The starting design was a 70-residue minibinder that laid its first helix and two of its strands against a thioesterase domain-containing protein from Rhodobacterales. Every structure and binding effect described here was predicted by computer rather than measured.

Target sequence: MIAIETAQDFLKDNFAQWILDMGIEVTDMSDDGATLEIPITPHIERVGGIVCGQALSSLADTAMVFACFSAMDGFKPVATTNLETRFLSGAKGERITCAARVIKQGRSLIFCEATLTAMPSARAVASASATFFVPN

Starting binder sequence: GPVTKDETLDKMDDAVVKASDEMKATGESSASVTVIDPEGRLEVDLDMTVDYDGDILLSADLKFKLTFNN

Predicted structure:
Amino acid sequence: MIAIETAQDFLKDNFAQWILDMGIEVTDMSDDGATLEIPITPHIERVGGIVCGQALSSLADTAMVFACFSAMDGFKPVATTNLETRFLSGAKGERITCAARVIKQGRSLIFCEATLTAMPSARAVASASATFFVPN
Amino acid sequence: GPVTKDETLDKMDDAVVKASDEMKATGESSASVTVIDPEGRLEVDLDMTVDYDGDILLSADLKFKLTFNN
């Protein structure tokens, strides 16, 4: 099982600066999942203090990649082949928590889903799914 | 019995493995493959293209067509 601090170091060392600029932190790594979190700040908000959909989708994609790392027990590169995000409610509050998990792990495909929650209200604001290709 | 979701995902994965093996054998960046469940209940057709810059995987485009004969 990948330790949280190891996952956080990998994020800091290997992800694009604009992703890091959202302030993503890894808060949990499990056998087949990962939870990542961002603070809600003005640079990801639109009118009314609502988090923009681009930030939610990017957080979800990143979280599901880390769920893949957990399931593979390693930082093998994967490619997102599709990403779907359903926006359920306007996202506002102090932070967004994204809980991602692996639905099915094949030899070359990993299927994932994620739920995004605004905190502290605990309001579900988005759900996401994705399929990842694992090169040999 | 009818094909389950789990069996469907398994066959999609089988198709990707097969396409990957064909691309390794030919040296090409794309392949088209068909995988059929042994009882003929599901056919998976896959067109797959991968893009590398040296050893770095840049993208993977997977187009699936699923045909159910339940």

Along the binder's helix, Asp6 and Asp10 formed salt bridges with target Lys104, and Leu9 rested against target Lys104 and Phe111. Binder Asp13 lay against a target loop at Gly106 and Arg107, hydrogen bonding to the backbone of Arg107, Ser108 and Leu109. Further along, Val16 met target Ser108, Leu109 and Phe133, Val17 met target Arg107, and Lys24 reached target Asn136. From the binder's strands, Met48, Val50, Leu57 and Ala60 gathered around target Phe133. Leu57 also touched target Ala79 and Pro135, and Leu62 sat on target Thr81.

Each design was made from the best one so far, called the parent sequence, and compared with it. All mutations were in the binder.

The D13G/L62W form of the binder was predicted to grip the target far less tightly than the parent sequence. It could not be placed reliably, so only the old contacts offered clues. Glycine has no side chain to take over Asp13's hydrogen bonds, and tryptophan may have been too bulky beside target Thr81. Either mutation could have been responsible.

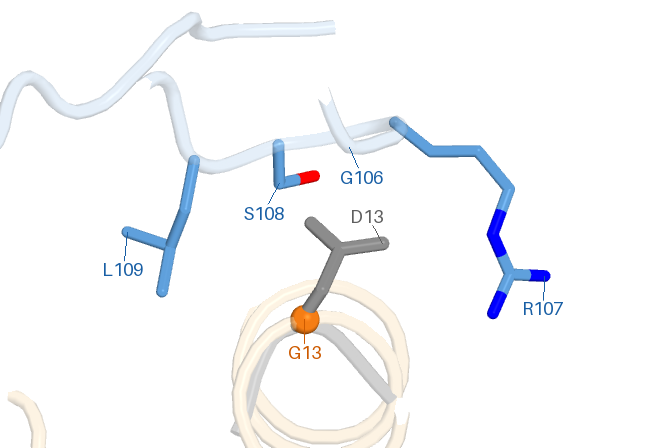
D13G laid onto the parent's pose, with the old side chain in gray, the new residue in orange, and target Gly106, Arg107, Ser108 and Leu109 in blue. Here and below, any dashes link polar atoms that lie close in one sampled model; the description keeps to bonds found in a majority of the models.

The model suggested that D10K/V16N/L62I left affinity much lower than before, with no dependable binding arrangement. Lysine put a positive charge where Asp10 had paired with target Lys104, which would invite repulsion. Asparagine brought a polar amide to the largely greasy spot that Val16 had filled.

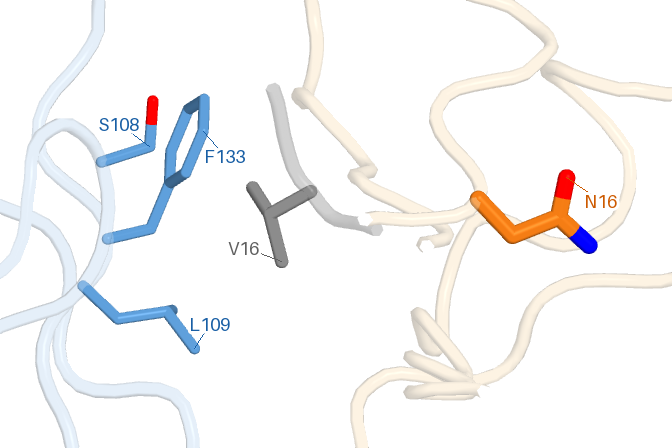
V16N laid onto the parent's pose, beside target Ser108, Leu109 and Phe133.

With V16L/V17Q/V50K, predicted affinity diminished sharply versus the parent sequence, and the new contacts were uncertain. Compact valines, which had touched the target's loop or Phe133, all gave way to longer side chains. Crowding was one plausible cost, and placing a charged lysine in the hydrophobic cluster was another.

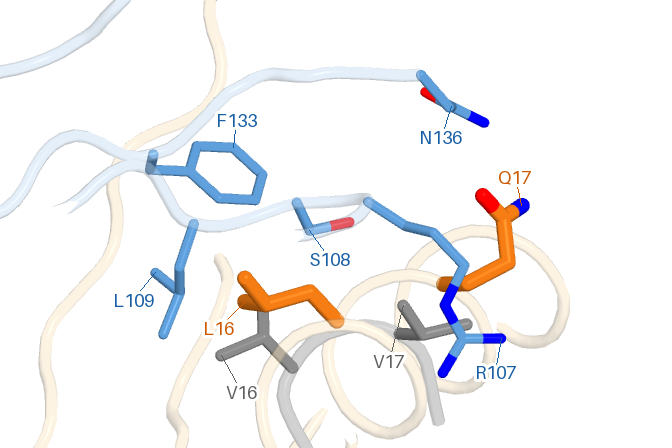
V16L and V17Q laid onto the parent's pose, near target Arg107, Ser108, Leu109, Phe133 and Asn136.

The V16L/Y52M binder was expected to hold the target far more loosely, and no trustworthy complex emerged. Binder Tyr52 had only grazed target Pro135, whereas Val16 had nestled among target Ser108, Leu109 and Phe133. That made the larger leucine the likelier suspect, although the tyrosine might have supported the binder's own fold.

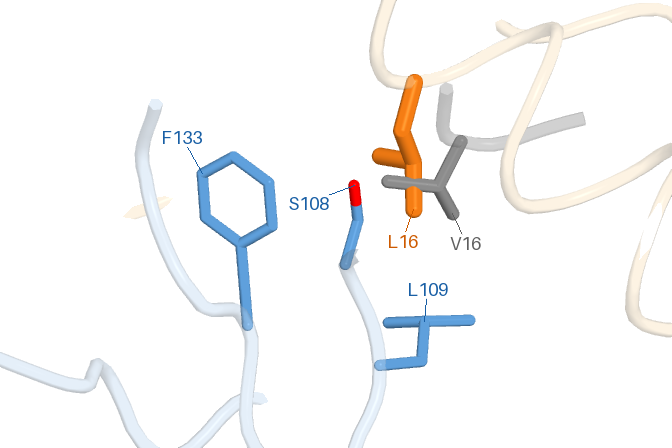
V16L with target Ser108, Leu109 and Phe133.

Modelling indicated that D6Y/D13L/D14W left affinity far below that of the parent sequence, with the binder's position unresolved. Tyrosine could not keep Asp6's salt bridge, and leucine, though similar to aspartate in size, cannot accept hydrogen bonds from the target backbone. Binder Asp14 had made no lasting target contact to lose.

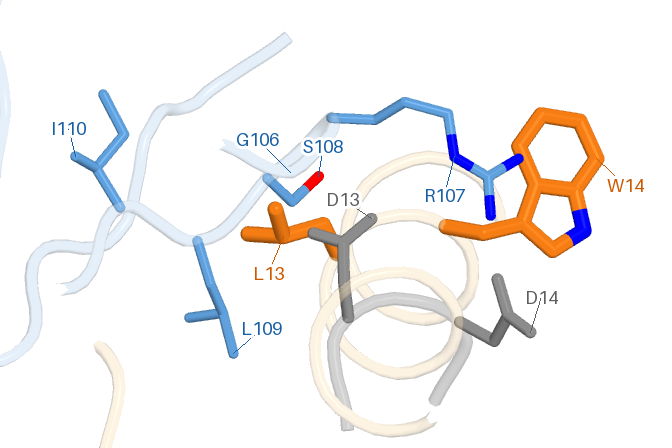
D13L and D14W laid onto the parent's pose, along target Gly106 to Ile110.

For D10S/D14T/L62F, computed affinity fell steeply, and the pose was unreliable. Serine gave up the charge that Asp10 had offered target Lys104. Phenylalanine kept position 62 hydrophobic, but a flat, rigid ring may not have fitted against target Thr81 as the branched leucine had.

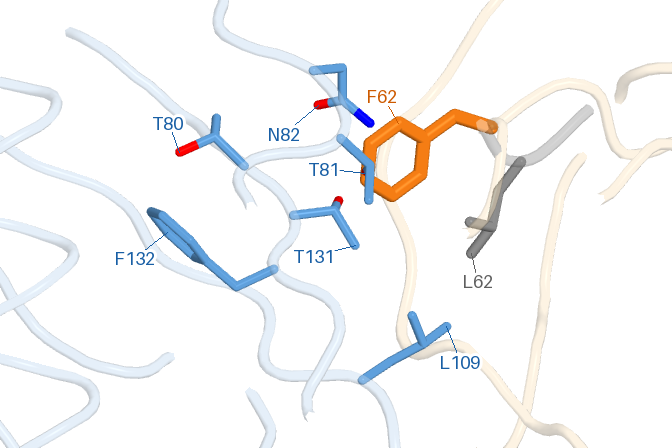
L62F laid onto the parent's pose, near target Thr81, Leu109, Thr131 and their neighbours.

The D14I/F64I form was predicted to grip much less tightly and found no convincing placement. The old contacts did little to explain this, since binder Asp14 had no steady partner and Phe64 only brushed target Leu109. The mutations may instead have disturbed the binder's own structure.

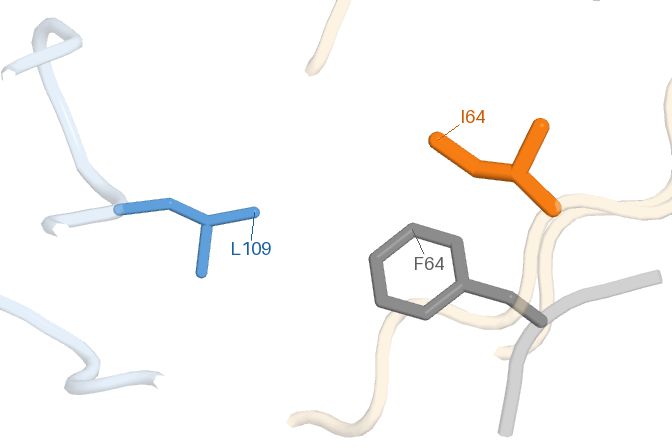
F64I laid onto the parent's pose, next to target Leu109.

The model suggested that D6L/D13S/L57T left affinity greatly reduced, without settling on a complex. Leucine removed a charge facing target Lys104, and threonine offered less hydrophobic surface to target Phe133 and Pro135. Serine can hydrogen bond, but its short, neutral side chain probably could not span the target loop as Asp13's carboxylate had.

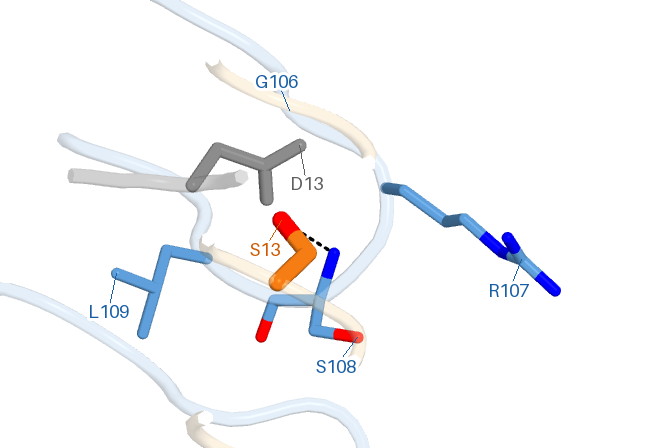
D13S with target Gly106, Arg107, Ser108 and Leu109.

After D13N/Y52F/L57K, predicted affinity was greatly diminished and the binding geometry unclear. Asparagine keeps aspartate's shape but loses its charge and trades an acceptor oxygen for a donor, a poorer match for a row of backbone NH groups. Lysine at Leu57's hydrophobic site was an equally plausible cause.

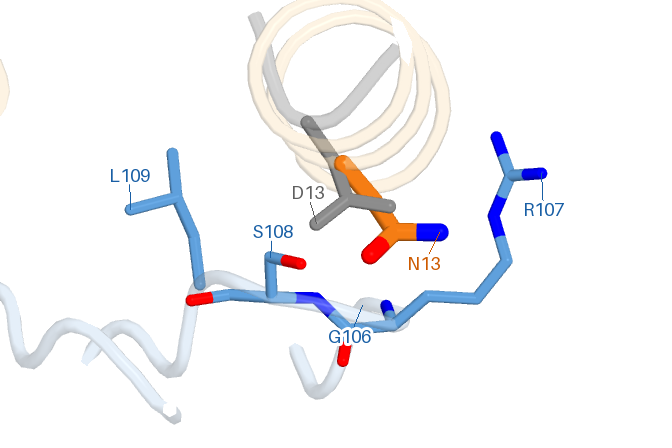
D13N laid onto the parent's pose, against target Gly106 to Leu109.

The K24R/A60Q/L62N binder was computed to hold the target far less firmly, with no reliable pose. Arginine preserved the charge near target Asn136. The other mutations put polar amides where nonpolar side chains had met target Phe133 and Thr81, and burying an amide without a partner is generally costly. The starting design remained the parent sequence.

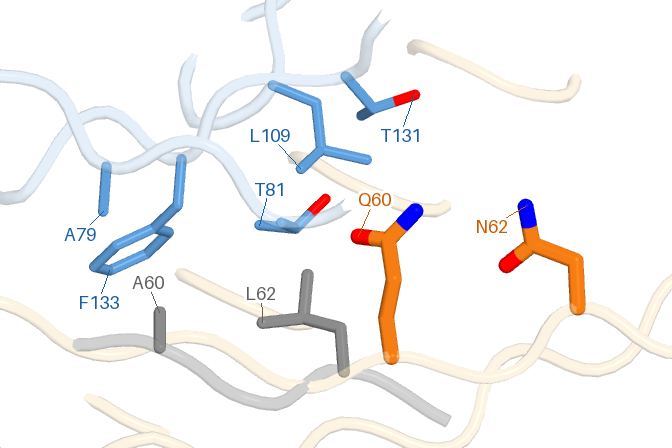
A60Q and L62N laid onto the parent's pose, near target Ala79, Thr81, Leu109, Thr131 and Phe133.

Modelling indicated that V17T/E22I/K63N left affinity higher than before. Binder Thr17 kept valine's contact with target Arg107 and added a hydrogen bond to target Ser108. Threonine is nearly valine's shape but carries a hydroxyl, which suits the edge of a polar loop. Positions 22 and 63 made no steady target contact before or after, though indirect contributions could not be excluded. All three mutations were carried forward.

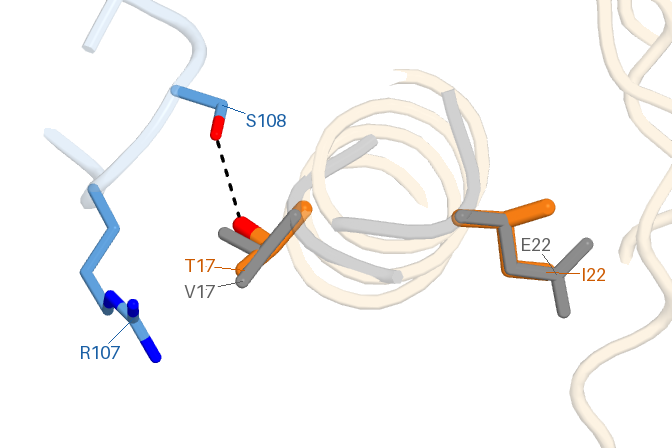
V17T and E22I, shown with target Arg107 and Ser108.

With V50Y/L62H, predicted affinity diminished sharply versus the new parent sequence. Binder Tyr50 leaned on target Phe133, which valine had only skimmed in the parent, and His62 met that ring too, instead of target Thr81. Elsewhere, binder Asp6 gained packing against target Lys104, but Met48 lost target Phe133 and Leu57 lost target Ala79. The new rings may have displaced better-fitting contacts.

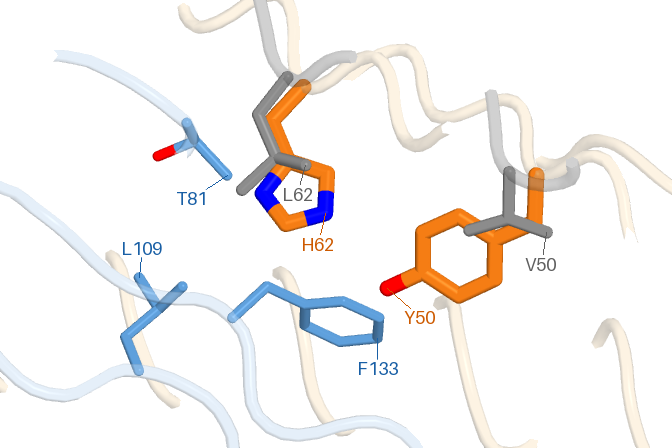
L62H and V50Y with target Thr81, Leu109 and Phe133.

The L9F/Y52L/L62I form was predicted to grip far less tightly and could not be positioned with confidence. All the replacements were hydrophobic, but they changed the shapes presented to target Phe111, Pro135 and Thr81. Isoleucine, for instance, branches closer to the backbone than leucine and so fills space differently. No single mutation could be blamed.

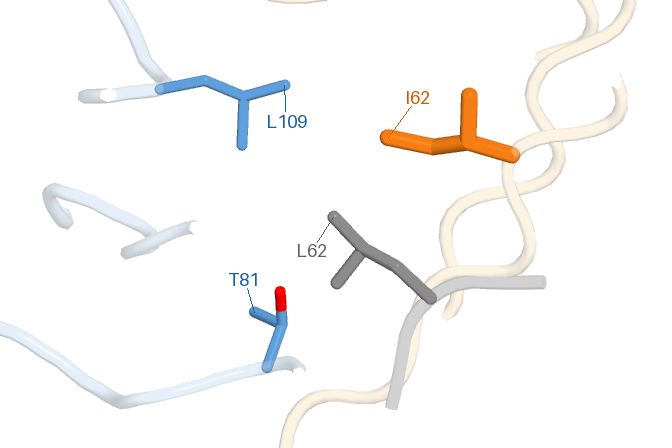
L62I laid onto the parent's pose, beside target Thr81 and Leu109.

The model suggested that D6S/L9I/Y52L left affinity much lower, and it gave no dependable new contacts. Binder Asp6 and Leu9 had both engaged target Lys104, one by charge and the other by packing, so altering them together may have loosened that end of the helix. The loss of Tyr52, at the interface's rim, could also have mattered.

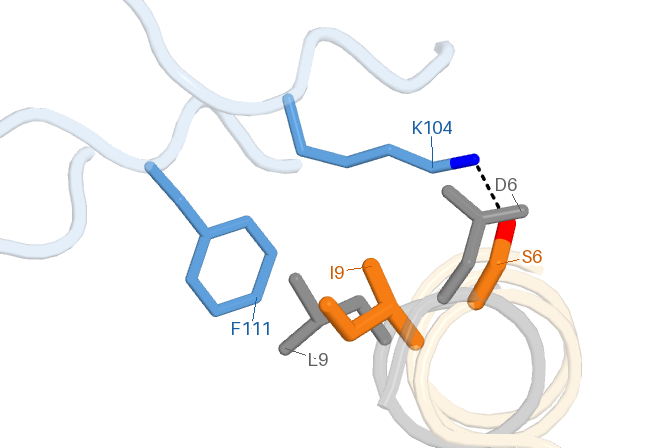
L9I and D6S with target Lys104 and Phe111.

For S20Q/A60V/D61S, computed affinity improved over the parent sequence. Binder Ser20 had scarcely reached target Phe133, whereas the longer Gln20 lay against Phe133 and Asn136 and hydrogen bonded to target Ser108 and the Asn136 backbone. Val60 kept alanine's contact with target Phe133 while offering more hydrophobic surface, and position 61 still had no steady partner. Binder Asp6 gained packing against target Lys104, and Leu57 lost target Ala79. The mutations were carried forward together, their separate shares unknown.

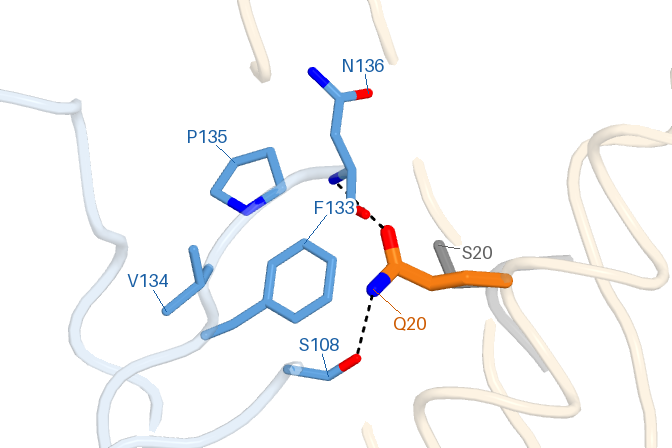
S20Q with target Ser108 and Phe133 to Asn136.

The L9Y/Q20A binder was expected to grip the target more tightly than its parent. Tyr9 kept leucine's contacts with target Lys104 and Phe111 and extended to Ile103, where a broad ring could plausibly cover more nonpolar surface. Ala20 gave up all of glutamine's contacts, so those hydrogen bonds appeared dispensable, at least alongside Tyr9. This design became the parent sequence.

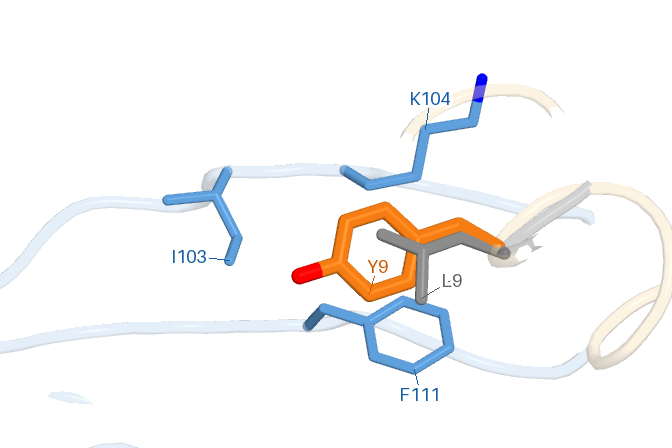
L9Y with target Ile103, Lys104 and Phe111.

Modelling indicated that V16T/L57F/L62R left affinity far lower than before, with no credible pose. The valine-to-threonine swap that had been kept at position 17 here brought a hydroxyl toward greasy target Leu109 and Phe133, probably a less welcoming setting. Extra bulk at position 57 and a long, charged arginine at 62 could also have hurt.

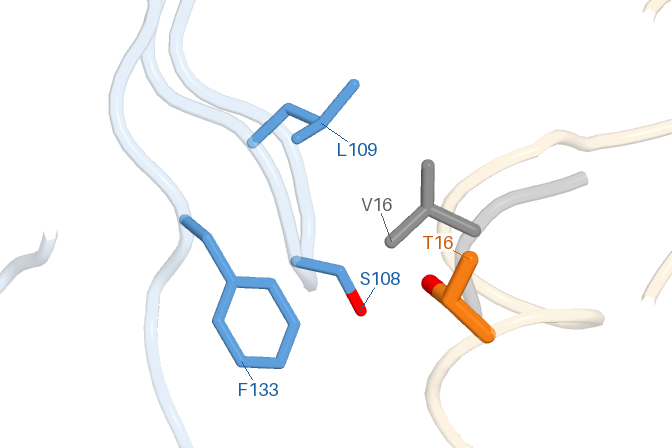
V16T laid onto the parent's pose, among target Ser108, Leu109 and Phe133.

After D10L/L57V/L62I, predicted affinity dropped steeply versus the parent sequence, and the placement was uncertain. Leucine could not replace Asp10's salt bridge to target Lys104. On the strand, the shorter valine may have fallen short of target Phe133 and Pro135, while isoleucine reshaped the surface facing target Thr81.

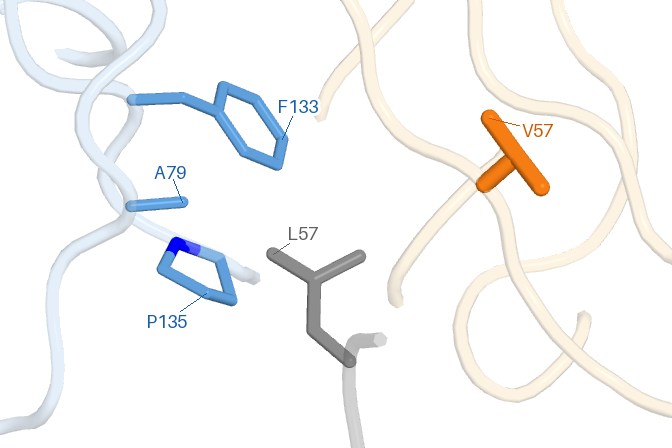
L57V laid onto the parent's pose, near target Ala79, Phe133 and Pro135.

The Y9Q/M12F/L62Y form was predicted to hold the target far less tightly, and its contacts could not be read reliably. In the parent, binder Tyr9 and Met12 both rested on target Phe111. Exchanging one for a polar amide and the other for a rigid ring may have spoiled that fit, as might a bulky tyrosine beside target Thr81. The parent sequence was kept.

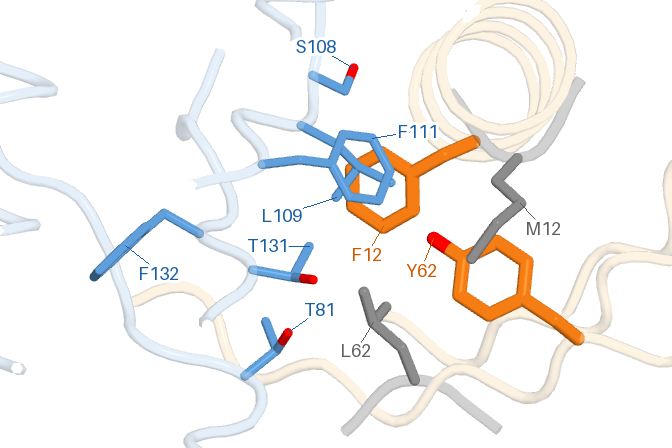
L62Y and M12F laid onto the parent's pose, near target Thr81, Leu109, Phe111 and their neighbours.

The best design overall therefore carried L9Y/V17T/S20A/E22I/A60V/D61S/K63N relative to the starting design, and it was predicted to bind far better.

Final binder sequence: GPVTKDETYDKMDDAVTKAADIMKATGESSASVTVIDPEGRLEVDLDMTVDYDGDILLSVSLNFKLTFNN

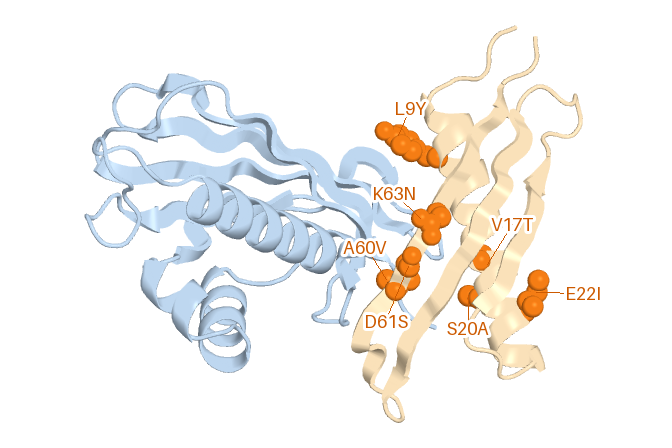
The final complex, with the target in pale blue, the binder in pale orange, and the side chains that differ from the start as orange spheres.

The predictions favored a binder that matched each part of this target with its own chemistry, although mutations always came in groups and the preferences at single positions were inferred. On the polar side, they favored aspartates at binder positions 6 and 10 to pair with target Lys104, Asp13 to accept hydrogen bonds from the target backbone at Arg107 to Leu109, and a small hydroxyl-bearing residue, Thr17, beside target Ser108.

For packing, they favored binder Tyr9 across target Ile103, Lys104 and Phe111, with flexible Met12 alongside. Target Phe133 was best surrounded by nonaromatic hydrophobic side chains, namely binder Val16, Met48, Leu57 and Val60, while Leu62 covered target Thr81. The changes to avoid, on this evidence, were removing the interface aspartates, enlarging Val16 or making it polar, putting charges, amides or extra rings into the hydrophobic cluster around target Phe133, and replacing Leu62, even with something as similar as isoleucine.